How does a helical protein grip a patch made of strands and loops? The site on Rv2302, an uncharacterized protein from Mycobacterium tuberculosis, mixes greasy and aromatic side chains with polar groups that are comfortable in water. A binder has to cover the former while compensating the latter for any water it displaces.

The target sequence: MHAKVGDYLVVKGTTTERHDQHAEIIEVRSADGSPPYVVRWLVNGHETTVYPGSDAVVVTATEHAEAEKRAAARAGHAAT

The starting design, an 85-residue minibinder: SREDIIDALFSDLMDFIERMEKSSLATPEIRDILKEFRRGAKKWYADAYERAYAEEFEPDWFDLTINDGRNMHRFFAREIARAAQ

Predicted complex (target, then binder):
């Protein structure tokens, strides 16, 4: 797993009612982008150090923004 | 209790670190990995206790915290195994 500052971490929810948890990666200590990362969780603004497992994926800021646009478009523009 | 789970996980992390530090496999590279692991485990422990008493305590937030501690253990165990080969 490789990440840069400004990438996003998406952690899958643990229940059928859960939401995926999104965090902005704000610090990467390694030279090769490997864990751990310091992240800021979007849900509550808390900053933690994480060692992501198979329950998480890294996406670029651009990919995250495009995915959010697609989700918003599908939810808000069903009339066409 | 949440504290019991946090304490048990921390104890597991520290027991593993101590066994590896005393092992004949503790090369300079492995000692550097163990130093980072110990630092991360202590930080995680302090944060986990702070989170356990936060008013924003929710099941998903606690589960996320515990999974992160377990993922830290797996990550460093893999790094040590790779360095020992």
């Amino acid at each position: 797993m490789h990440a840069k500052v400004g990438d996003y971490l998406v952690v899958k929810g643990t229940t059928t009612e859960r939401h995926d948890q999104h965090a902005e990666i704000i610090e990467v200590r390694s030279a090769d982008g490997s864990p751990p990362y310091v992240v800021r969780w979007l849900v509550n603004g808390h900053e933690t150090t994480v060692y992501p497992g198979s329950d998480a994926v890294v996406v670029t800021a651009t990919e995250h923004a495009e995915a959010e646009k697609r989700a918003a478009a599908r939810a808000g523009h069903a009339a066409t | 209790s949440r504290e019991d789970i946090i304490d048990a996980l921390f104890s597991d992390l520290m027991d593993f670190i101590e066994r590896m530090e005393k092992s004949s496999l503790a090369t300079p590279e492995i000692r550097d990995i163990l130093k980072e692991f110990r630092r991360g485990a202590k930080k995680w422990y302090a944060d986990a206790y702070e989170r356990a008493y936060a008013e924003e305590f929710e099941p998903d937030w606690f589960d996320l915290t515990i999974n992160d501690g377990r993922n830290m253990h797996r990550f460093f165990a893999r790094e040590i195994a790779r360095a020992a080969q």

All the structures and binding outcomes here are computed, not measured. Each step makes one or two swaps in the current lead, the best binder so far.

Step 1. On binder helix 3, Trp61 rests against the target's Trp41 and His46, and Leu64 against its Val11 and Trp41. Would swapping Trp61 to Asn and Leu64 to Phe hurt binding?

Result: No, the prediction is essentially neutral, and the starting design remains the lead. The modelled pose is too uncertain to say what either new residue touches.

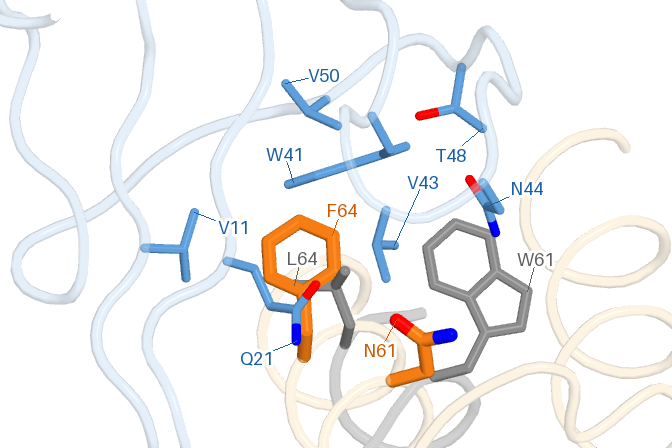
Trp61 to Asn and Leu64 to Phe, with old side chains gray, new ones orange, and target residues including Val11 and Trp41 blue. These views use one predicted model apiece and draw its polar contacts as dashes; only those that persist from model to model count as bonds in the text.

Step 2. Phe75, further along helix 3, lies against the target's Pro35 and Tyr51. Will Phe75 to Tyr let the binder engage more strongly?

Result: No, about as strongly in the model, so Phe stays. Tyr keeps the Tyr51 contact and hydrogen bonds to the Pro35 backbone, perhaps only replacing a bond to water.

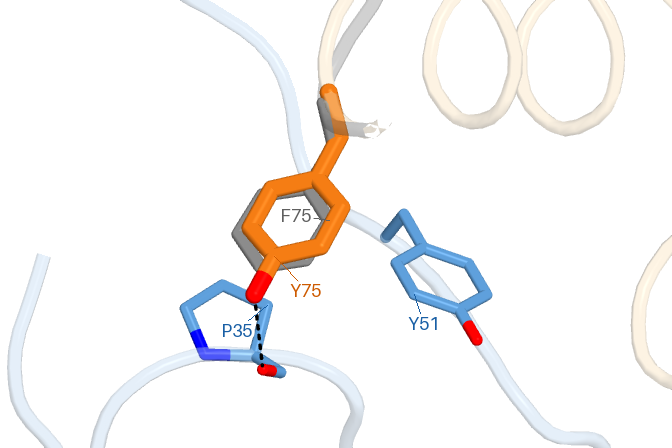
Phe75 to Tyr beside target Pro35 and Tyr51.

Step 3. Met72 and Phe76 on helix 3 both touch the target's Tyr51. What do Met72 to Val and Phe76 to Trp do to the interaction?

Result: They are predicted to loosen it, and both are dropped. No reliable pose emerges, and neither swap can be blamed alone.

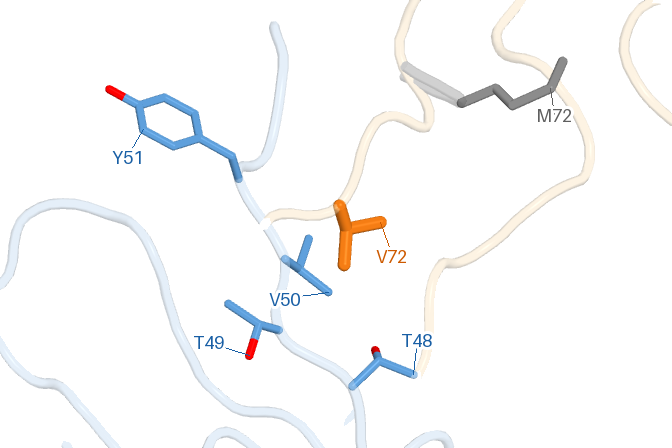
Met72 to Val near target Val50 and Tyr51, with the old binder overlaid on the new pose.

Step 4. Back at the binder pair that touches the target's Trp41, is there a cost to Trp61 to Ile together with Leu64 to Ile?

Result: No, predicted binding hardly moves, and the lead is unchanged. The pose is too doubtful to offer an explanation.

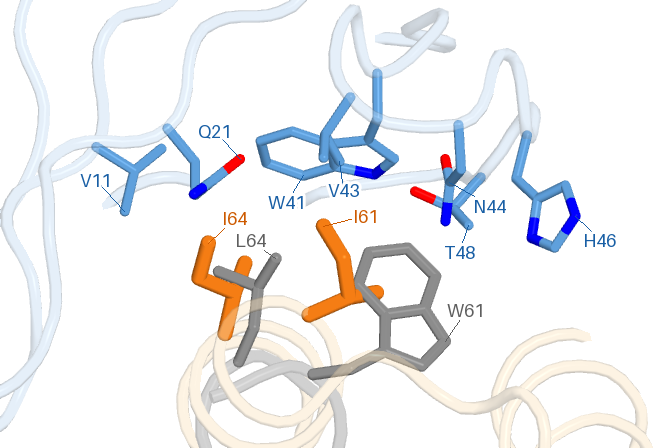
Trp61 to Ile and Leu64 to Ile near target Val11, Trp41 and His46.

Step 5. Arg51 on binder helix 2 has no consistent contact with the target. Will Arg51 to Val strengthen the grip?

Result: Yes, slightly, by prediction, and Val51 joins the lead. It has no steady partner either, but binder Trp61 now reaches target Asn44, and binder Leu64 reaches target Gln21. The benefit may come from a small shift in seating.

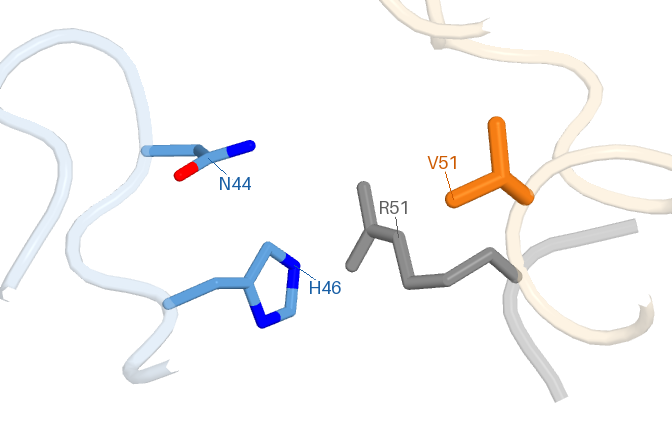
Arg51 to Val with target Asn44 and His46.

Step 6. The binder's loop residue Phe57 touches target His46, while Asp60 on helix 3 forms a salt bridge with target Arg18. What happens with Phe57 to Leu and Asp60 to Glu?

Result: Nothing notable; the modelled interaction holds, and neither is kept. Leu57 lets go of His46, while Glu60 preserves the bridge and adds contact with target Gln21. Gains and losses may cancel.

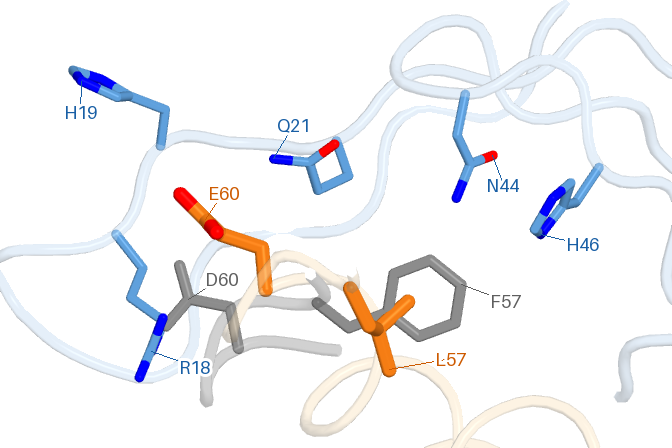
Phe57 to Leu and Asp60 to Glu with target Arg18, Gln21 and His46.

Step 7. With the same His46 and Arg18 contacts on the target at stake, would Phe57 to Thr and Asp60 to Gln hurt binding?

Result: No, the pair computes as neutral, and the lead stands. Thr57 loses His46. Uncharged Gln60 lies against target Arg18 and Gln21 and hydrogen bonds to the backbone of target His19, suggesting that the salt bridge is replaceable.

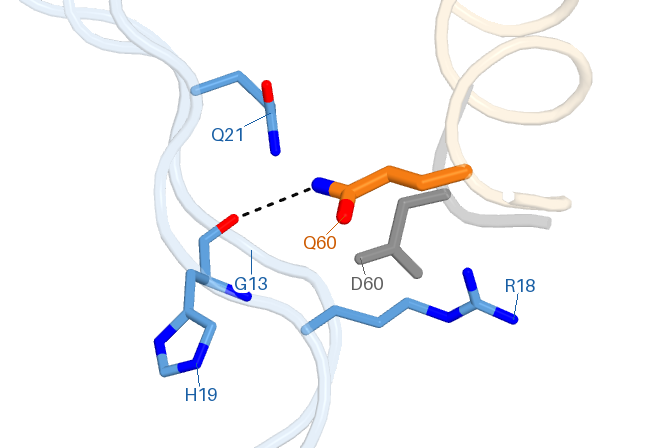
Asp60 to Gln among target Arg18, His19 and Gln21.

Step 8. Binder Phe75 still sits against target Pro35 and Tyr51. Will Phe75 to His give a stronger hold?

Result: No, the expected hold is about the same, so Phe remains. His keeps only the Tyr51 contact. Since Phe, Tyr and His fare alike, a ring against Tyr51 may be all this position needs.

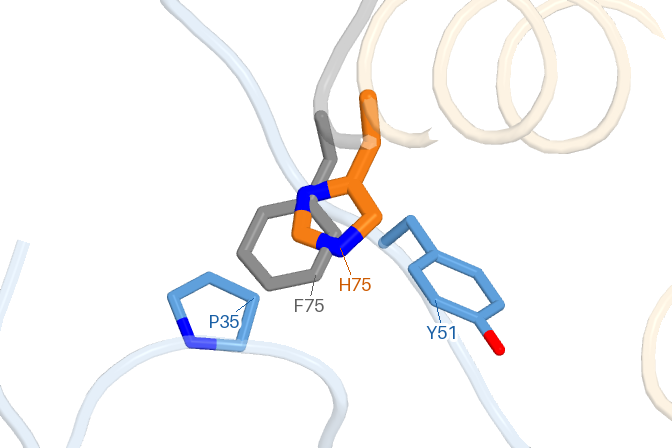
Phe75 to His beside target Pro35 and Tyr51.

Step 9. Binder Trp61 touches target Trp41, Asn44 and His46. Asp68, on the same helix, touches target Val50 and hydrogen bonds to the backbone of target Tyr51. What do Trp61 to Ile and Asp68 to Asn do?

Result: They tighten the predicted interaction greatly, and both enter the lead. Ile61 nestles against target Gln21, Trp41 and Val43. Asn68 still touches Val50 and bonds to the target backbone at both Thr49 and Tyr51. On helix 2, binder Asp47 gains hydrogen bonds to target His46 and Thr48, and binder Glu50 meets that histidine too.

Unlike a charged Asp, an Asn side chain can both donate and accept hydrogen bonds, which plausibly suits exposed backbone. The swaps arrive together, though, so neither can claim the gain alone.

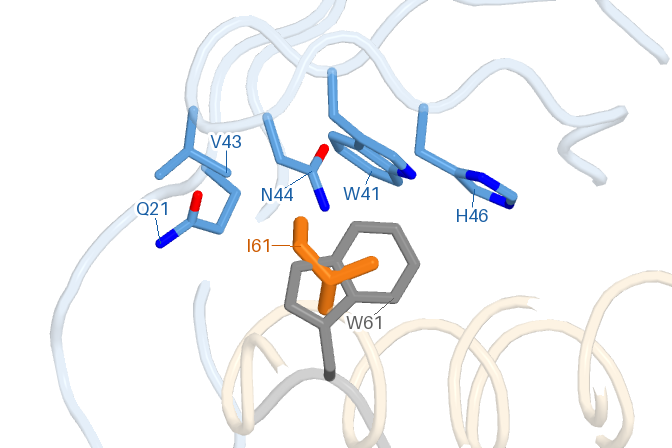
Trp61 to Ile with target Gln21, Trp41 and Val43.

Step 10. Gly40 on binder helix 2 only grazes target Tyr51. Will Gly40 to Glu let the binder engage more strongly?

Result: Yes, more strongly in the prediction, and Glu40 is carried forward. It hydrogen bonds to Tyr51, a likely source of the gain. Replacing flexible glycine may also steady the helix.

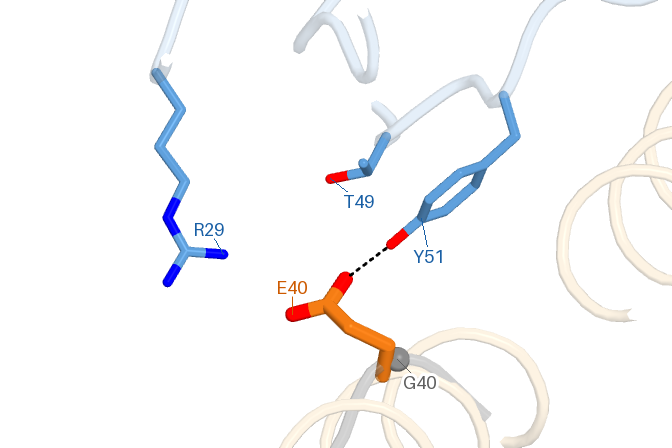
Gly40 to Glu with target Arg29, Thr49 and Tyr51.

Step 11. Binder Leu64 fits against target Val11, Gln21 and Trp41. How does Leu64 to Ile, on its own, affect the interaction?

Result: The computed interaction holds, and Leu stays. Ile touches the same residues, so this patch seems to accept either branching pattern.

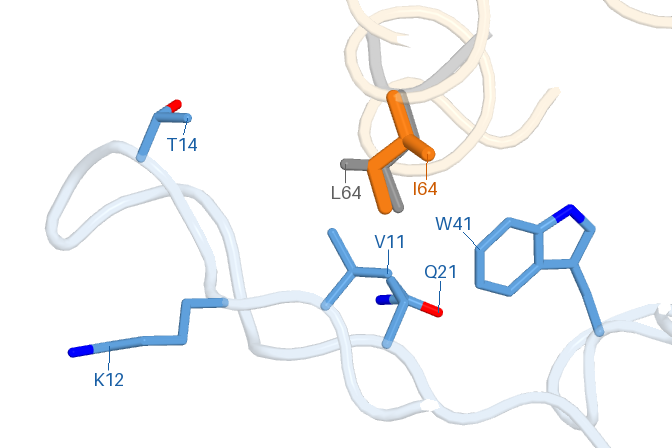
Leu64 to Ile with target Val11, Gln21 and Trp41.

Step 12. Arg39 on binder helix 2 has no regular partner on the target. Before Arg39 to Glu goes on an order sheet, does it hurt binding?

Result: No, it is predicted to be neutral, and Arg stays. Glu finds no partner either, which probably explains why reversing the charge matters so little.

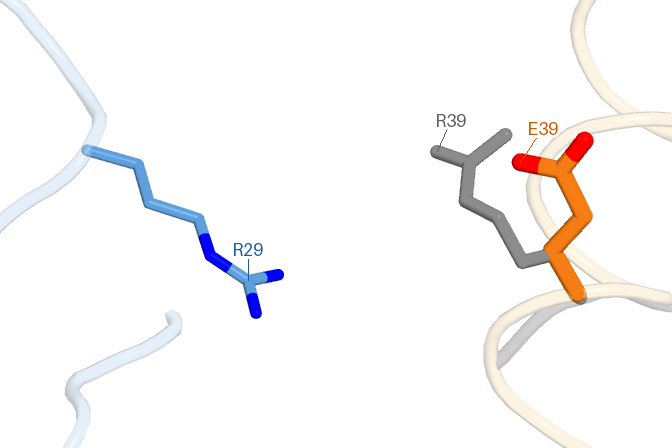
Arg39 to Glu with target Arg29.

Step 13. Binder Asp47 hydrogen bonds to target His46 and Thr48. Will Asp47 to Gln strengthen binding?

Result: No, predicted binding weakens, so Asp is retained. Gln touches Thr48 but makes neither bond, and binder Glu50 and Val51 come away from His46. The short carboxylate seems to hold this part of helix 2 against the target.

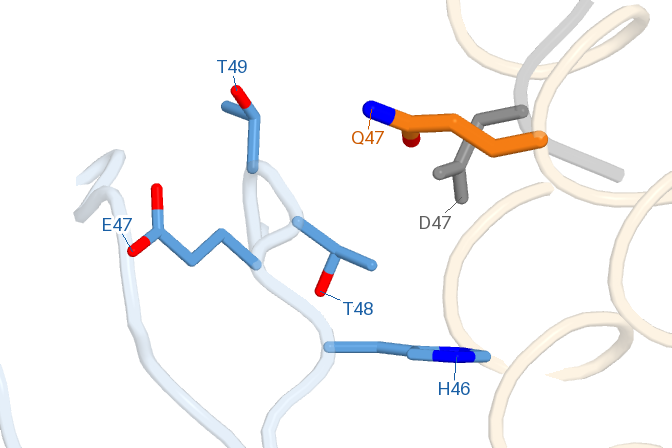
Asp47 to Gln near target His46 and Thr48.

Step 14. Binder Asn68 bonds to the target backbone at Thr49 and Tyr51, and binder Met72 leans on that tyrosine. What do Asn68 to Met and Met72 to Val do?

Result: They loosen the modelled interaction severely and are discarded. Val72 still touches Tyr51, but Met68 merely rests on target Val50, and binder Asp47 loses its hydrogen bonds too. The missing backbone bonds are a likely cause, although Val72, also present in the setback at step 3, may contribute.

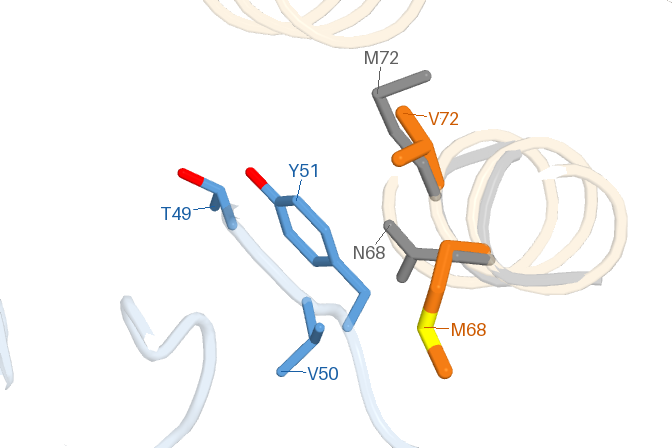
Asn68 to Met and Met72 to Val with target Thr49, Val50 and Tyr51.

Step 15. On binder helix 3, Asp63 just brushes target Thr14, and Arg70 makes no lasting contact. Would binding suffer from Asp63 to Leu and Arg70 to Lys?

Result: No, the prediction is much the same, and the current lead stands. Leu63 settles against target Arg18 with no evident benefit, while Lys70 remains unengaged.

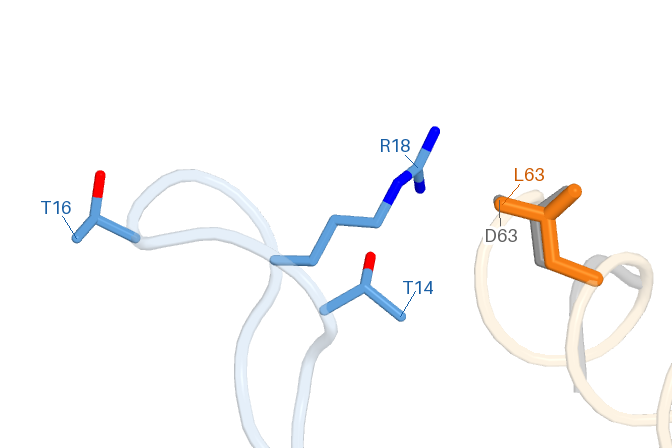
Asp63 to Leu near target Thr14, Thr16 and Arg18.

Step 16. In the current lead, Val51 touches target His46. Will Val51 to His make the binder engage more strongly?

Result: No, less strongly in the model, so Val stays. His51 still meets His46, but binder Asp47 loses its hydrogen bonds and binder Glu50 its contact. With Val also edging out Arg earlier, a compact side chain may best let the neighbors approach.

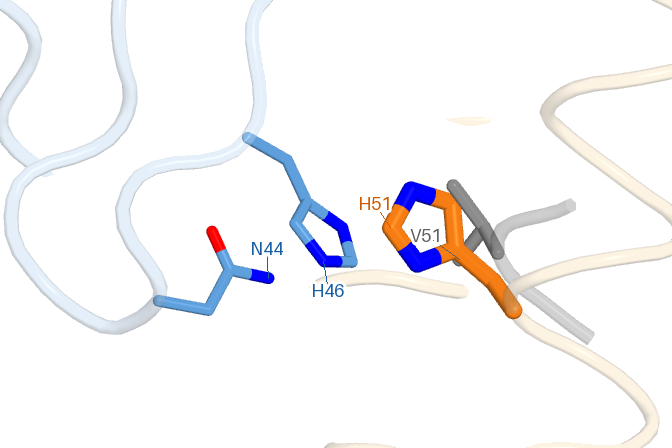
Val51 to His beside target Asn44 and His46.

Step 17. Tyr45 on binder helix 2 has no stable contact with the target. What does Tyr45 to Arg do to the interaction?

Result: Nothing notable is predicted, and Tyr is kept. Arg also lacks a partner, as would be expected for a position outside the interface.

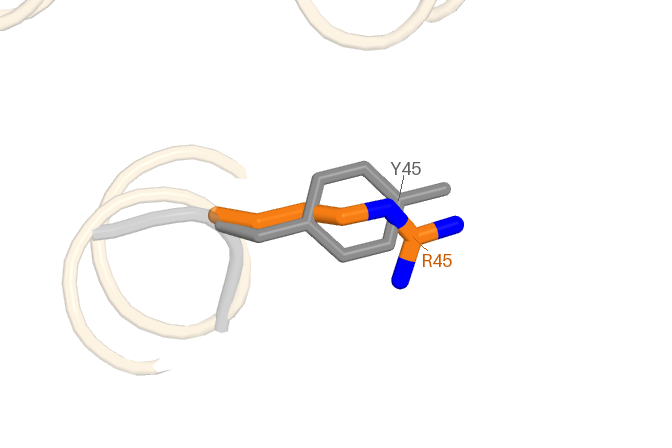
Tyr45 to Arg, with no target residue close enough to draw.

Step 18. Binder Asn68 uses its amide to bond with the backbone of target Thr49 and Tyr51. Does Asn68 to Gln, the same group on a longer arm, hurt binding?

Result: Yes, predicted binding suffers, and Asn stays. Gln touches target Val50 and keeps the Tyr51 bond but loses the one to Thr49. This lone swap suggests that the amide's reach matters as well as its chemistry.

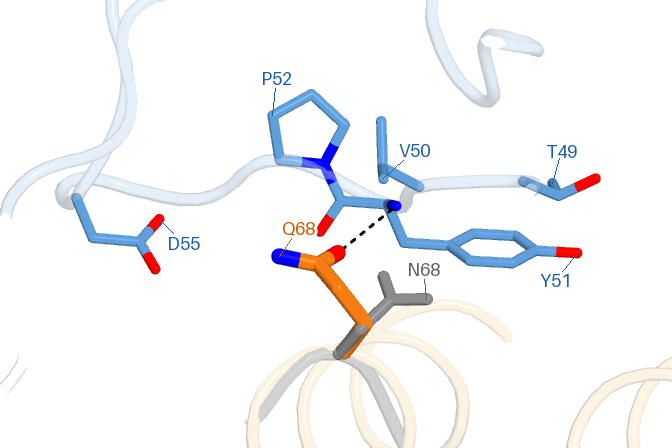
Asn68 to Gln with target Thr49, Val50 and Tyr51.

Step 19. Glu50 on binder helix 2 lies against target His46. Will Glu50 to Ser improve the grip?

Result: No, the computed grip is about as strong, and Glu remains. Ser scarcely reaches His46, so this contact appears to be dispensable.

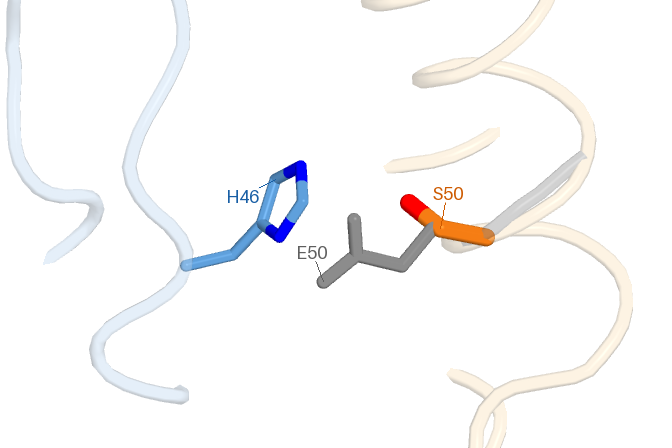
Glu50 to Ser beside target His46.

The best design overall carries Gly40 to Glu, Arg51 to Val, Trp61 to Ile and Asp68 to Asn. It is predicted to bind far better than the start, and its interface is modelled with confidence.

Its sequence: SREDIIDALFSDLMDFIERMEKSSLATPEIRDILKEFRREAKKWYADAYEVAYAEEFEPDIFDLTINNGRNMHRFFAREIARAAQ

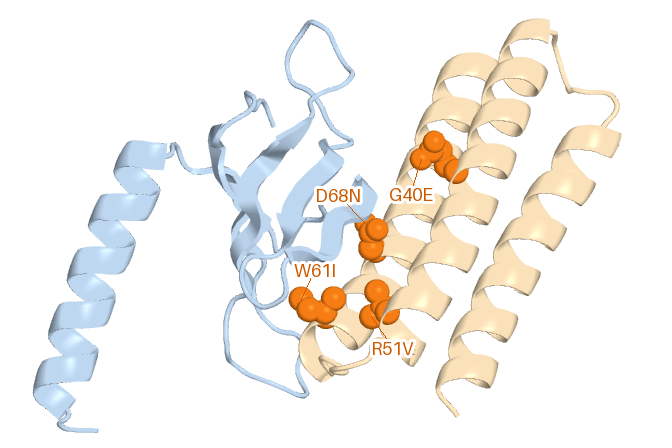
The whole final complex, with the target pale blue, the binder pale orange, and side chains that differ from the start as orange spheres.

So what does this target want? The predictions favor short, well-placed polar side chains facing its stretch from His46 to Tyr51. Binder position 68 does best with Asn, bonding to the target backbone at Thr49 and Tyr51, and position 47 with Asp, bonding to target His46 and Thr48. A compact Val is preferred at binder position 51, and Glu beats Gly at position 40, where it reaches target Tyr51.

Around those bonds, the favored design supplies nonpolar packing. Its Ile61 and Leu64 cover the patch around target Trp41, with Ile serving equally well at 64. Its Met72, Phe75 and Phe76 gather on target Tyr51, and other rings are tolerated at 75. Binder positions 39, 45, 50, 57, 60, 63 and 70 look forgiving for the swaps tried.

The predictions argue against lengthening the side chains at binder positions 47 and 68 or adding bulk at 51. They also disfavor both combinations containing Val72, one with Trp76 and the other with Met68, which gives up the hydrogen bonds to the target's backbone.